Side-chain choices in a minibinder for a Bacillaceae polyketide cyclase

A phenylalanine, set in a loop directly after a proline, is the landmark of this site on a polyketide cyclase from Bacillaceae. The site also takes in several strands, further loops and a helix rich in aliphatic residues and lysines. The binder is a helical protein of 77 residues. All structures here, and all verdicts on whether a substitution helps, hurts or leaves binding alone, are computed rather than measured.

Target sequence: MKMIEYSVIINKPVSEVFAYIENLENRPKWELGVVQAKVVSGKYAEPGSVIQITNQLLGKKMETVAKVIEFEENKYVICQADKPFYHEISNIYEDLNGKTKFIRRATAHIDQEKKVPKLATSLLIKKVEKAFEKTVQNAKRQIEK

Starting binder: MNEFTMESFIEIGDPDARRFIRRLRREAEEEGDEEALAIIDEPGFLRDLLKLAFKLYVISGLPPSEFFAPEPGEPDD

The predicted pose of the binder on its target:
Amino acid sequence: MKMIEYSVIINKPVSEVFAYIENLENRPKWELGVVQAKVVSGKYAEPGSVIQITNQLLGKKMETVAKVIEFEENKYVICQADKPFYHEISNIYEDLNGKTKFIRRATAHIDQEKKVPKLATSLLIKKVEKAFEKTVQNAKRQIEK
Amino acid sequence: MNEFTMESFIEIGDPDARRFIRRLRREAEEEGDEEALAIIDEPGFLRDLLKLAFKLYVISGLPPSEFFAPEPGEPDD
């Protein structure tokens, strides 16, 4: 089990940051590779609801589904997926007196590839951390416009 | 469905992964690291690397062309 996260300070109130990021229609504007996100079962603000995310890579569309495990307005949303492998994606919000610390976190079983040397795995994880940085900076840019 | 998605990623990422492996192998050869060379040369290493990269793509959106790109200042193979 491995955890990867990155955070950014957004110069906007937590309610505004939360509302933008947790509006699934905005997901393609800030999240790398995403072309659509929508609710396919239940209501998004209710644990147990299911979202579908569509990514595009070189003209091919790939769809994944995730279940909302926890949803607390202005604090966090935790989604879990079992396919194609177990992972959790968490958006976490900290109120900083009119500013917001936005944390994007992923937890997944990625260290089970025993034939890949630990050094190579660490190099790829560093690339993912940079991707998380780009993602949260994109969100900051969109929200602060 | 999901397996097709993974196989599509593996196909797309194969050339970038092979370039990354050549750089890993060159570094291991230069250091005389026989253990690393043996691991890199094991059957299935390329596929396991691409499976790992697929998992990282799913959680990040980062494409294989960026995963396997050399760092700034590193030679490209």

What does G61L do in the loop after the binder's third helix? It is predicted to be tolerated. Gly61 only grazes target Leu32, whereas the leucine rests against target Asn55, which also gains a hydrogen bond from binder Tyr57. The added contacts bring no clear advantage, so the starting design remains the running best.

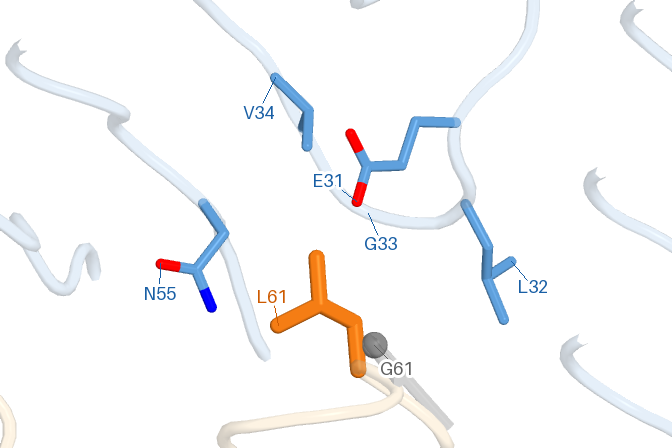
G61L near target Leu32, Val34 and Asn55, with the old side chain in gray, the new one in orange and target residues in blue. Only one of the repeated predictions is pictured each time, with dashes for its possible hydrogen bonds; only those that persist from model to model count as bonds in the text.

How does I59N, in the third helix, fare? The modelled interface deteriorates. Ile59 sits against target Phe85, His87 and Ala106. With asparagine the binder adopts a different pose, in which this residue meets target Val34 and hydrogen bonds to Asn55 and the Gly33 backbone. A polar amide is probably a poor match for the largely nonpolar patch that isoleucine covers. Ile59 stays.

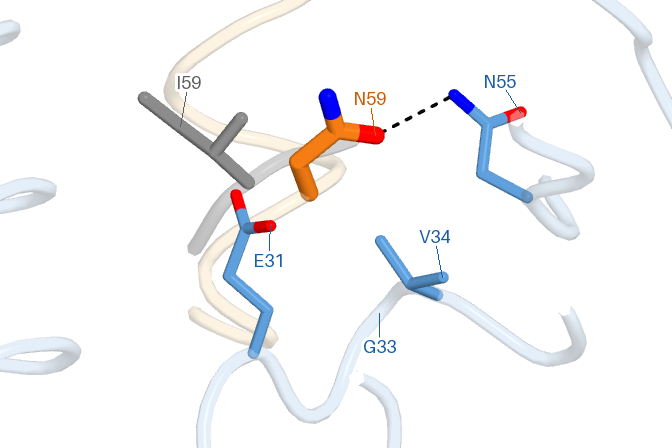
I59N, with the old binder laid onto the new pose, near target Gly33, Val34 and Asn55.

What if the binder's loop glycine becomes aromatic, in G61F? Predicted binding is essentially unchanged. The ring spreads over target Glu31, Leu32, Val34, Ile53 and Asn55, far more surface than glycine reaches. The contacts do not explain why this earns nothing, and the glycine is retained.

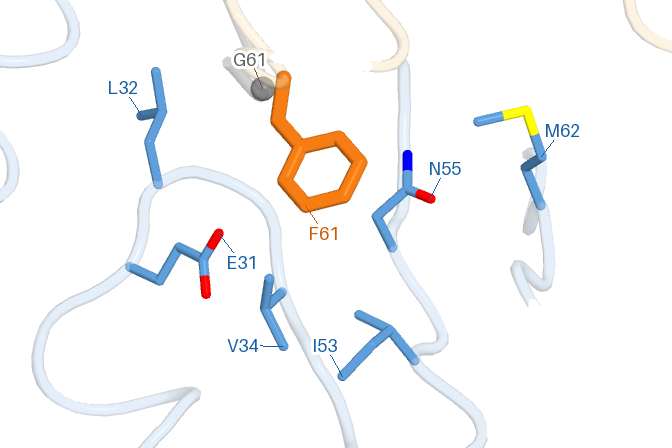
G61F with target Glu31, Leu32, Val34, Ile53 and Asn55.

What follows from the charge reversal E27K in the first helix? It is predicted to boost binding. Glu27 has no steady partner, but lysine lies against Leu119 on the target helix. Binder Leu24 joins it there, and binder Phe20 meets target Ala120 and Leu123. Lysine's long hydrocarbon stem may suit a leucine surface better than a carboxylate does, though charge could also contribute. This mutant becomes the running best.

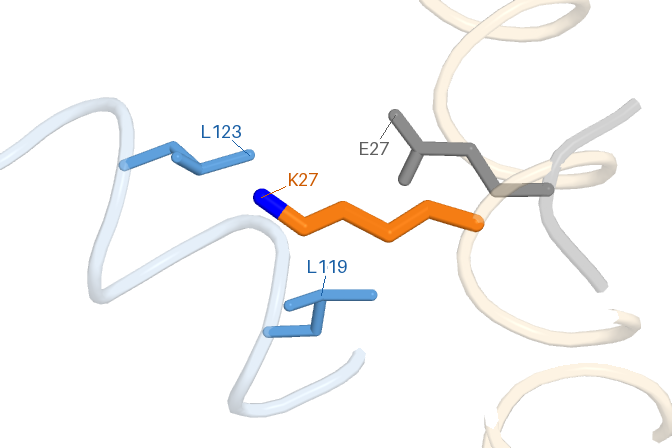
E27K beside target Leu119 and Leu123.

Does moving a side-chain branch matter, as in L56I in the third helix? The substitution is computed to be neutral. Leu56 reaches target Ile110, Leu124 and Val128, and isoleucine keeps only Val128. Gains elsewhere, including a hydrogen bond from binder Tyr57 to the backbone of target Gln56, may offset the loss. Leu56 is kept.

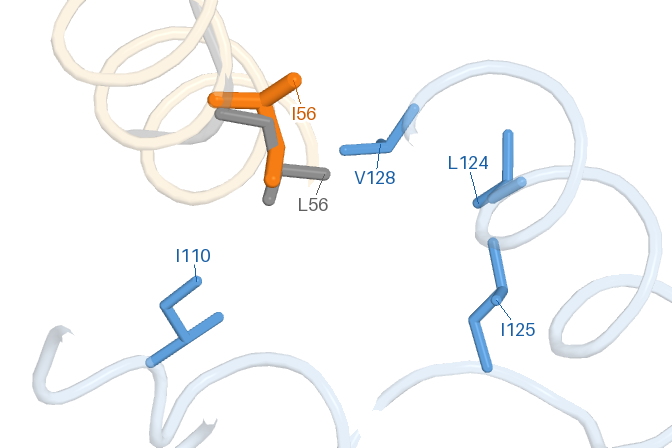
L56I among target Ile110, Leu124, Ile125 and Val128.

What comes of F4L+E31L, which alters the N-terminal loop and the first helix? The modelled interface improves. Phe4 touches only target Lys60, while Leu4 fits among Leu57, Lys60, Lys61 and Met62. The backbones of binder Leu4 and Asn2 both hydrogen bond to that of target Lys61. Leu31 meanwhile reaches target Leu119, where Glu31 had no lasting contact. Either the closer fit of the loop or the added nonpolar cover could be responsible, and both substitutions are carried forward.

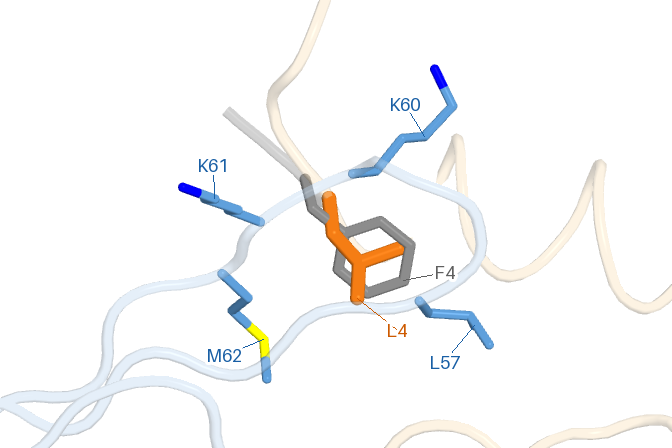
F4L with target Leu57, Lys60, Lys61 and Met62.

How does L24S+A69I, in the first helix and the C-terminal loop, compare? It is computed to be unfavorable. Serine gives up the hold of Leu24 on target Leu119 and Ala120, and binder Phe20 and Lys27 also lose contacts with that helix. Binder residue 69 bonds to target Lys127 through its backbone with either side chain. Lost nonpolar packing at position 24 is thus the likelier cause, though the pair does not isolate it. Neither substitution is adopted.

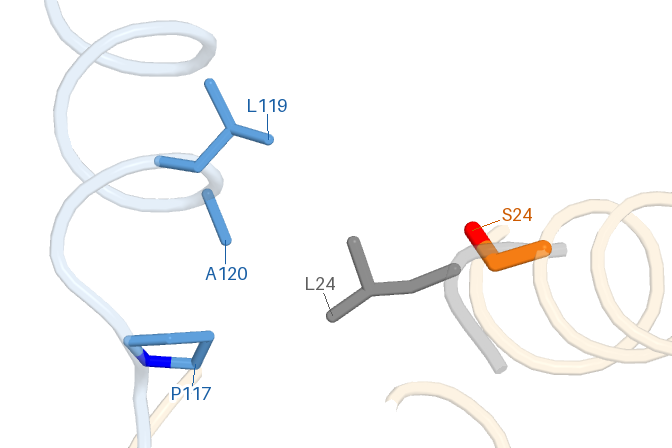
L24S near target Pro117, Leu119 and Ala120.

What is the effect of M1Y+D48I, at the N-terminus and in the third helix? The pair is predicted to diminish binding. The Met1 backbone hydrogen bonds to target Lys60, which Tyr1 merely brushes. Ile48 keeps the aspartate's contact with target Lys115 and adds Gln112, but binder Phe20 and Leu56 part from target Leu123 and Leu124, respectively. The cost cannot be assigned to either substitution, and the running best stands.

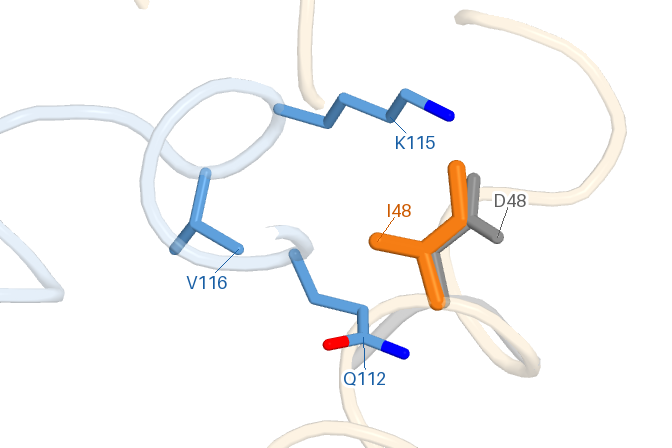
D48I with target Gln112, Lys115 and Val116.

And N2L+Y57I, in the N-terminal loop and the third helix? This mutant is predicted to be tolerated. Leu2 preserves the hydrogen bond to target Lys61, as a backbone interaction allows. Ile57 still touches target Leu57 but lacks the tyrosine's contact with Met62. Binder Leu4 loses some packing while binder Phe9 and Ile59 gain some, which may even out. The pair is not carried forward.

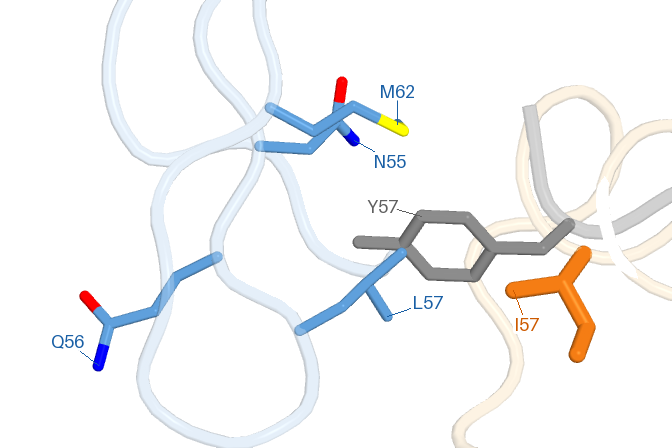
Y57I near target Asn55, Leu57 and Met62.

What happens with E3Q+K55V, in those same two segments? It is predicted to be damaging. Binder residue 3 hardly engages the target in either form. Lys55 lays its stem on target Phe85 and Ile110 and hydrogen bonds to the His109 backbone. Valine keeps that packing and adds target Gln112, but the bond disappears, and binder Leu56 leaves target Leu124. Losing the long lysine is the more plausible cause, although E3Q cannot be excluded. Both are dropped.

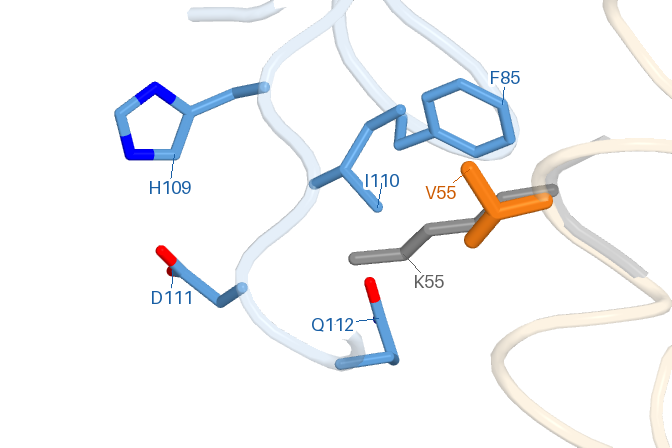
K55V with target Phe85, His109, Ile110 and Gln112.

How does the binder respond to L52P, within its third helix? The computed effect is unfavorable. Leu52 leans on target Gln112 and Val116, whereas proline only skims Ile110, Asp111 and Val116. Farther off, binder Leu4 loses its backbone bond to target Lys61. Proline lacks the amide hydrogen that a helix relies on, so a distortion may spread through the interface. Leu52 stays.

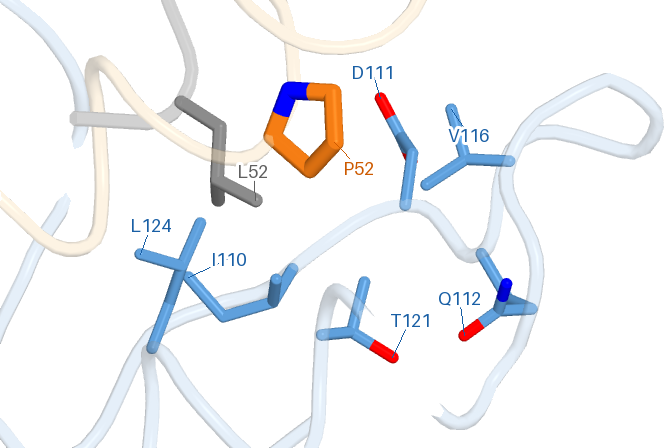
L52P near target Ile110, Asp111, Gln112 and Val116.

What does removing a hydroxyl from the third helix do, in Y57F? The modelled interface holds about level. Phenylalanine meets target Leu57 and Met62 just as tyrosine does, suggesting that the hydroxyl adds little. Binder Lys55 loses its bond to target His109 without evident cost, so that bond alone probably does not explain E3Q+K55V. The running best is unchanged.

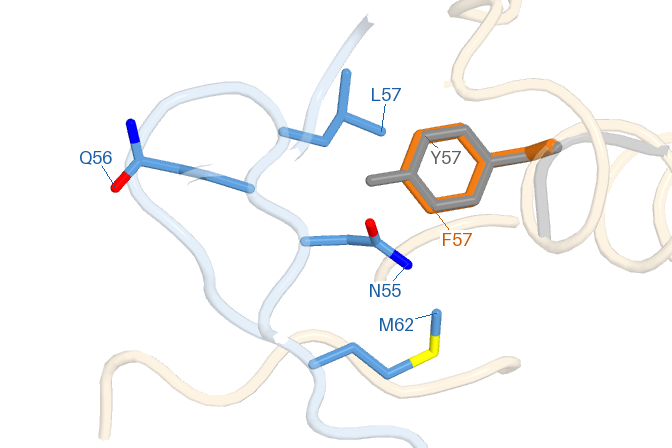
Y57F beside target Leu57 and Met62.

What if two third-helix side chains shrink together, in L52A+F54I? The pair is predicted to be tolerated. Ala52 trades target Gln112 and Val116 for Glu113, and Ile54 keeps target Met62 but lets go of Pro84. A new salt bridge from binder Lys55 to target Glu113 may compensate. Since alanine is accepted here, the trouble with proline seems to lie more in the backbone than in lost bulk. Neither substitution is kept.

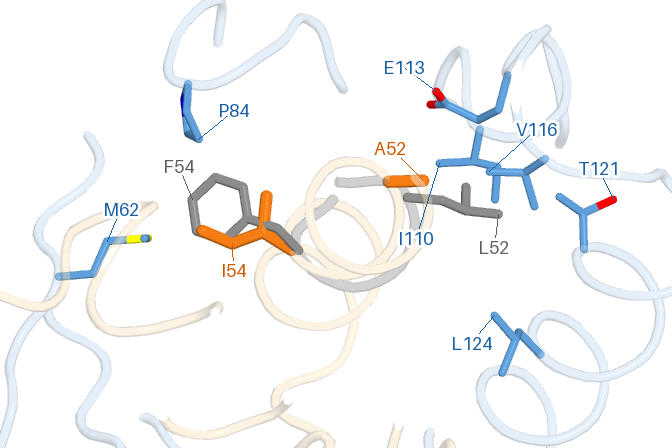
L52A+F54I with target Met62, Pro84, Glu113 and Val116.

Where does F67L, in the fourth helix, leave the design? It is predicted to be advantageous. Phe67 rests on target Val128, while leucine turns to Leu124, and binder Leu62 takes up the contact with Val128. The smaller side chain may let the two binder leucines fit more closely along this aliphatic face of the target helix. The mutant is the new running best.

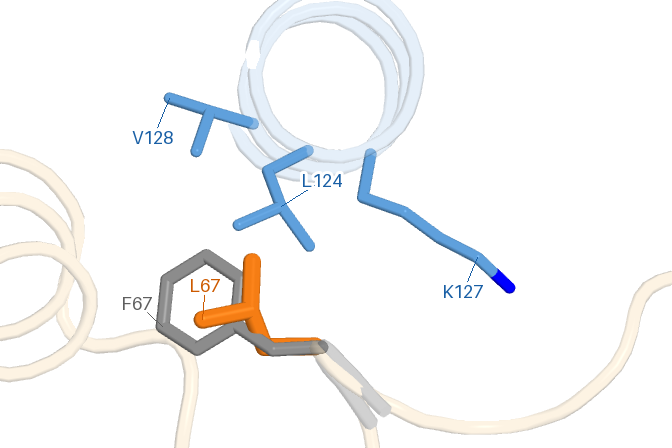
F67L with target Leu124, Lys127 and Val128.

Does removing a charge from the third helix, through D48N, make a difference? Predicted binding stays about the same. Asparagine lies against target Lys115 as aspartate does, which suggests that this contact depends little on the negative charge. Asp48 remains.

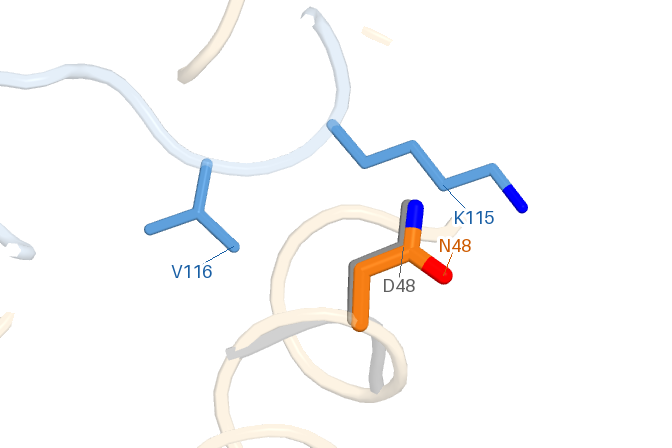
D48N beside target Lys115 and Val116.

How does Y57F behave with binder Leu67 in place? Again it is computed to be neutral. The ring keeps target Leu57 and Met62 and adds Asn55, while binder Pro64 reaches target Leu57. Tyrosine, phenylalanine and isoleucine all cover that leucine, which may be the position's main job. Tyr57 is retained.

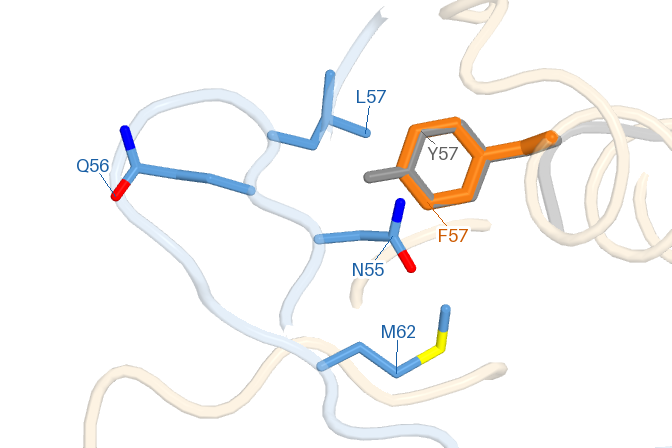
Y57F with target Asn55, Leu57 and Met62.

What about D33I, in the loop after the first helix? It is predicted to be tolerated. Aspartate and isoleucine both lie at the fringe of target Leu119, and binder Leu31 loses its contact with that residue. The position seems too remote for a nonpolar side chain to pay off, and the substitution is left out.

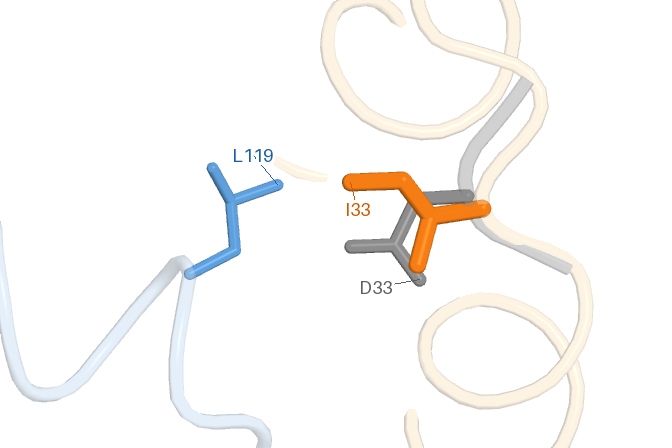
D33I near target Leu119.

What does G61W bring to the loop after the third helix? The modelled interface neither improves nor deteriorates appreciably. Where glycine scarcely meets the target, tryptophan covers its Glu31, Val34, Asn55 and Met62 and hydrogen bonds to Glu31. As with leucine and phenylalanine, the added contact may be offset by losing glycine's backbone freedom in the turn. Gly61 stays.

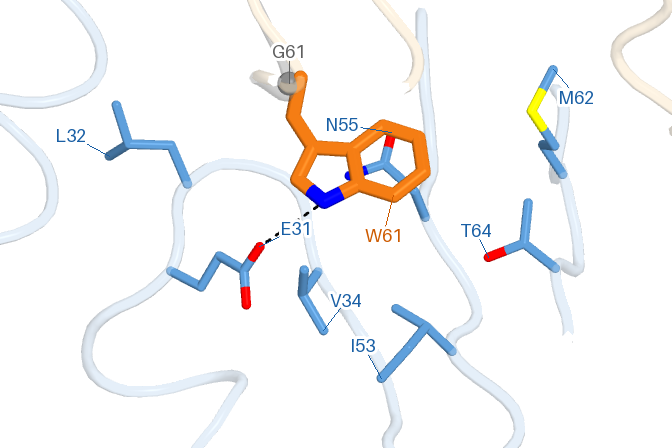
G61W with target Glu31, Val34, Asn55 and Met62.

The best design overall is F4L+E27K+E31L+F67L. It is computed to be far more favorable than the start, and its interface is predicted with confidence.

Final binder: MNELTMESFIEIGDPDARRFIRRLRRKAEELGDEEALAIIDEPGFLRDLLKLAFKLYVISGLPPSELFAPEPGEPDD

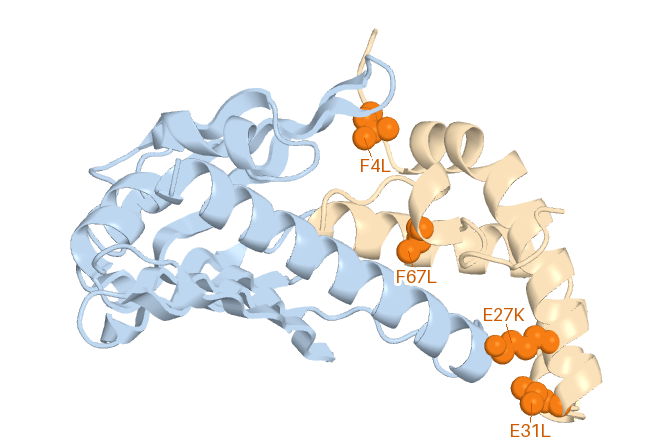
The whole final complex, with the target in pale blue, the binder in pale orange and the side chains of F4L+E27K+E31L+F67L as orange spheres.

The predictions favor a binder that covers the target helix with hydrocarbon. Binder Phe20, Leu24, Leu31 and the stem of Lys27 gather around target Leu119, Ala120 and Leu123, while binder Leu56, Leu62, Leu67 and Phe68 line target Leu124 and Val128. Binder Glu71 pairs with target Lys127 and Lys130. At target Phe85, the favored binder partners are a nonpolar Ile59 and, less certainly, a long Lys55. At the N-terminus, the preferred design has Leu4 against target Leu57 and Met62, with backbone hydrogen bonds to Lys61.

The models disfavor asparagine at binder position 59 and proline at 52. Paired substitutions also caution against serine at 24, valine at 55, and tyrosine at 1 together with isoleucine at 48. Position 57 accepts several hydrophobic side chains, while extra bulk at 61 or a nonpolar residue at 33 brings no predicted gain in binding.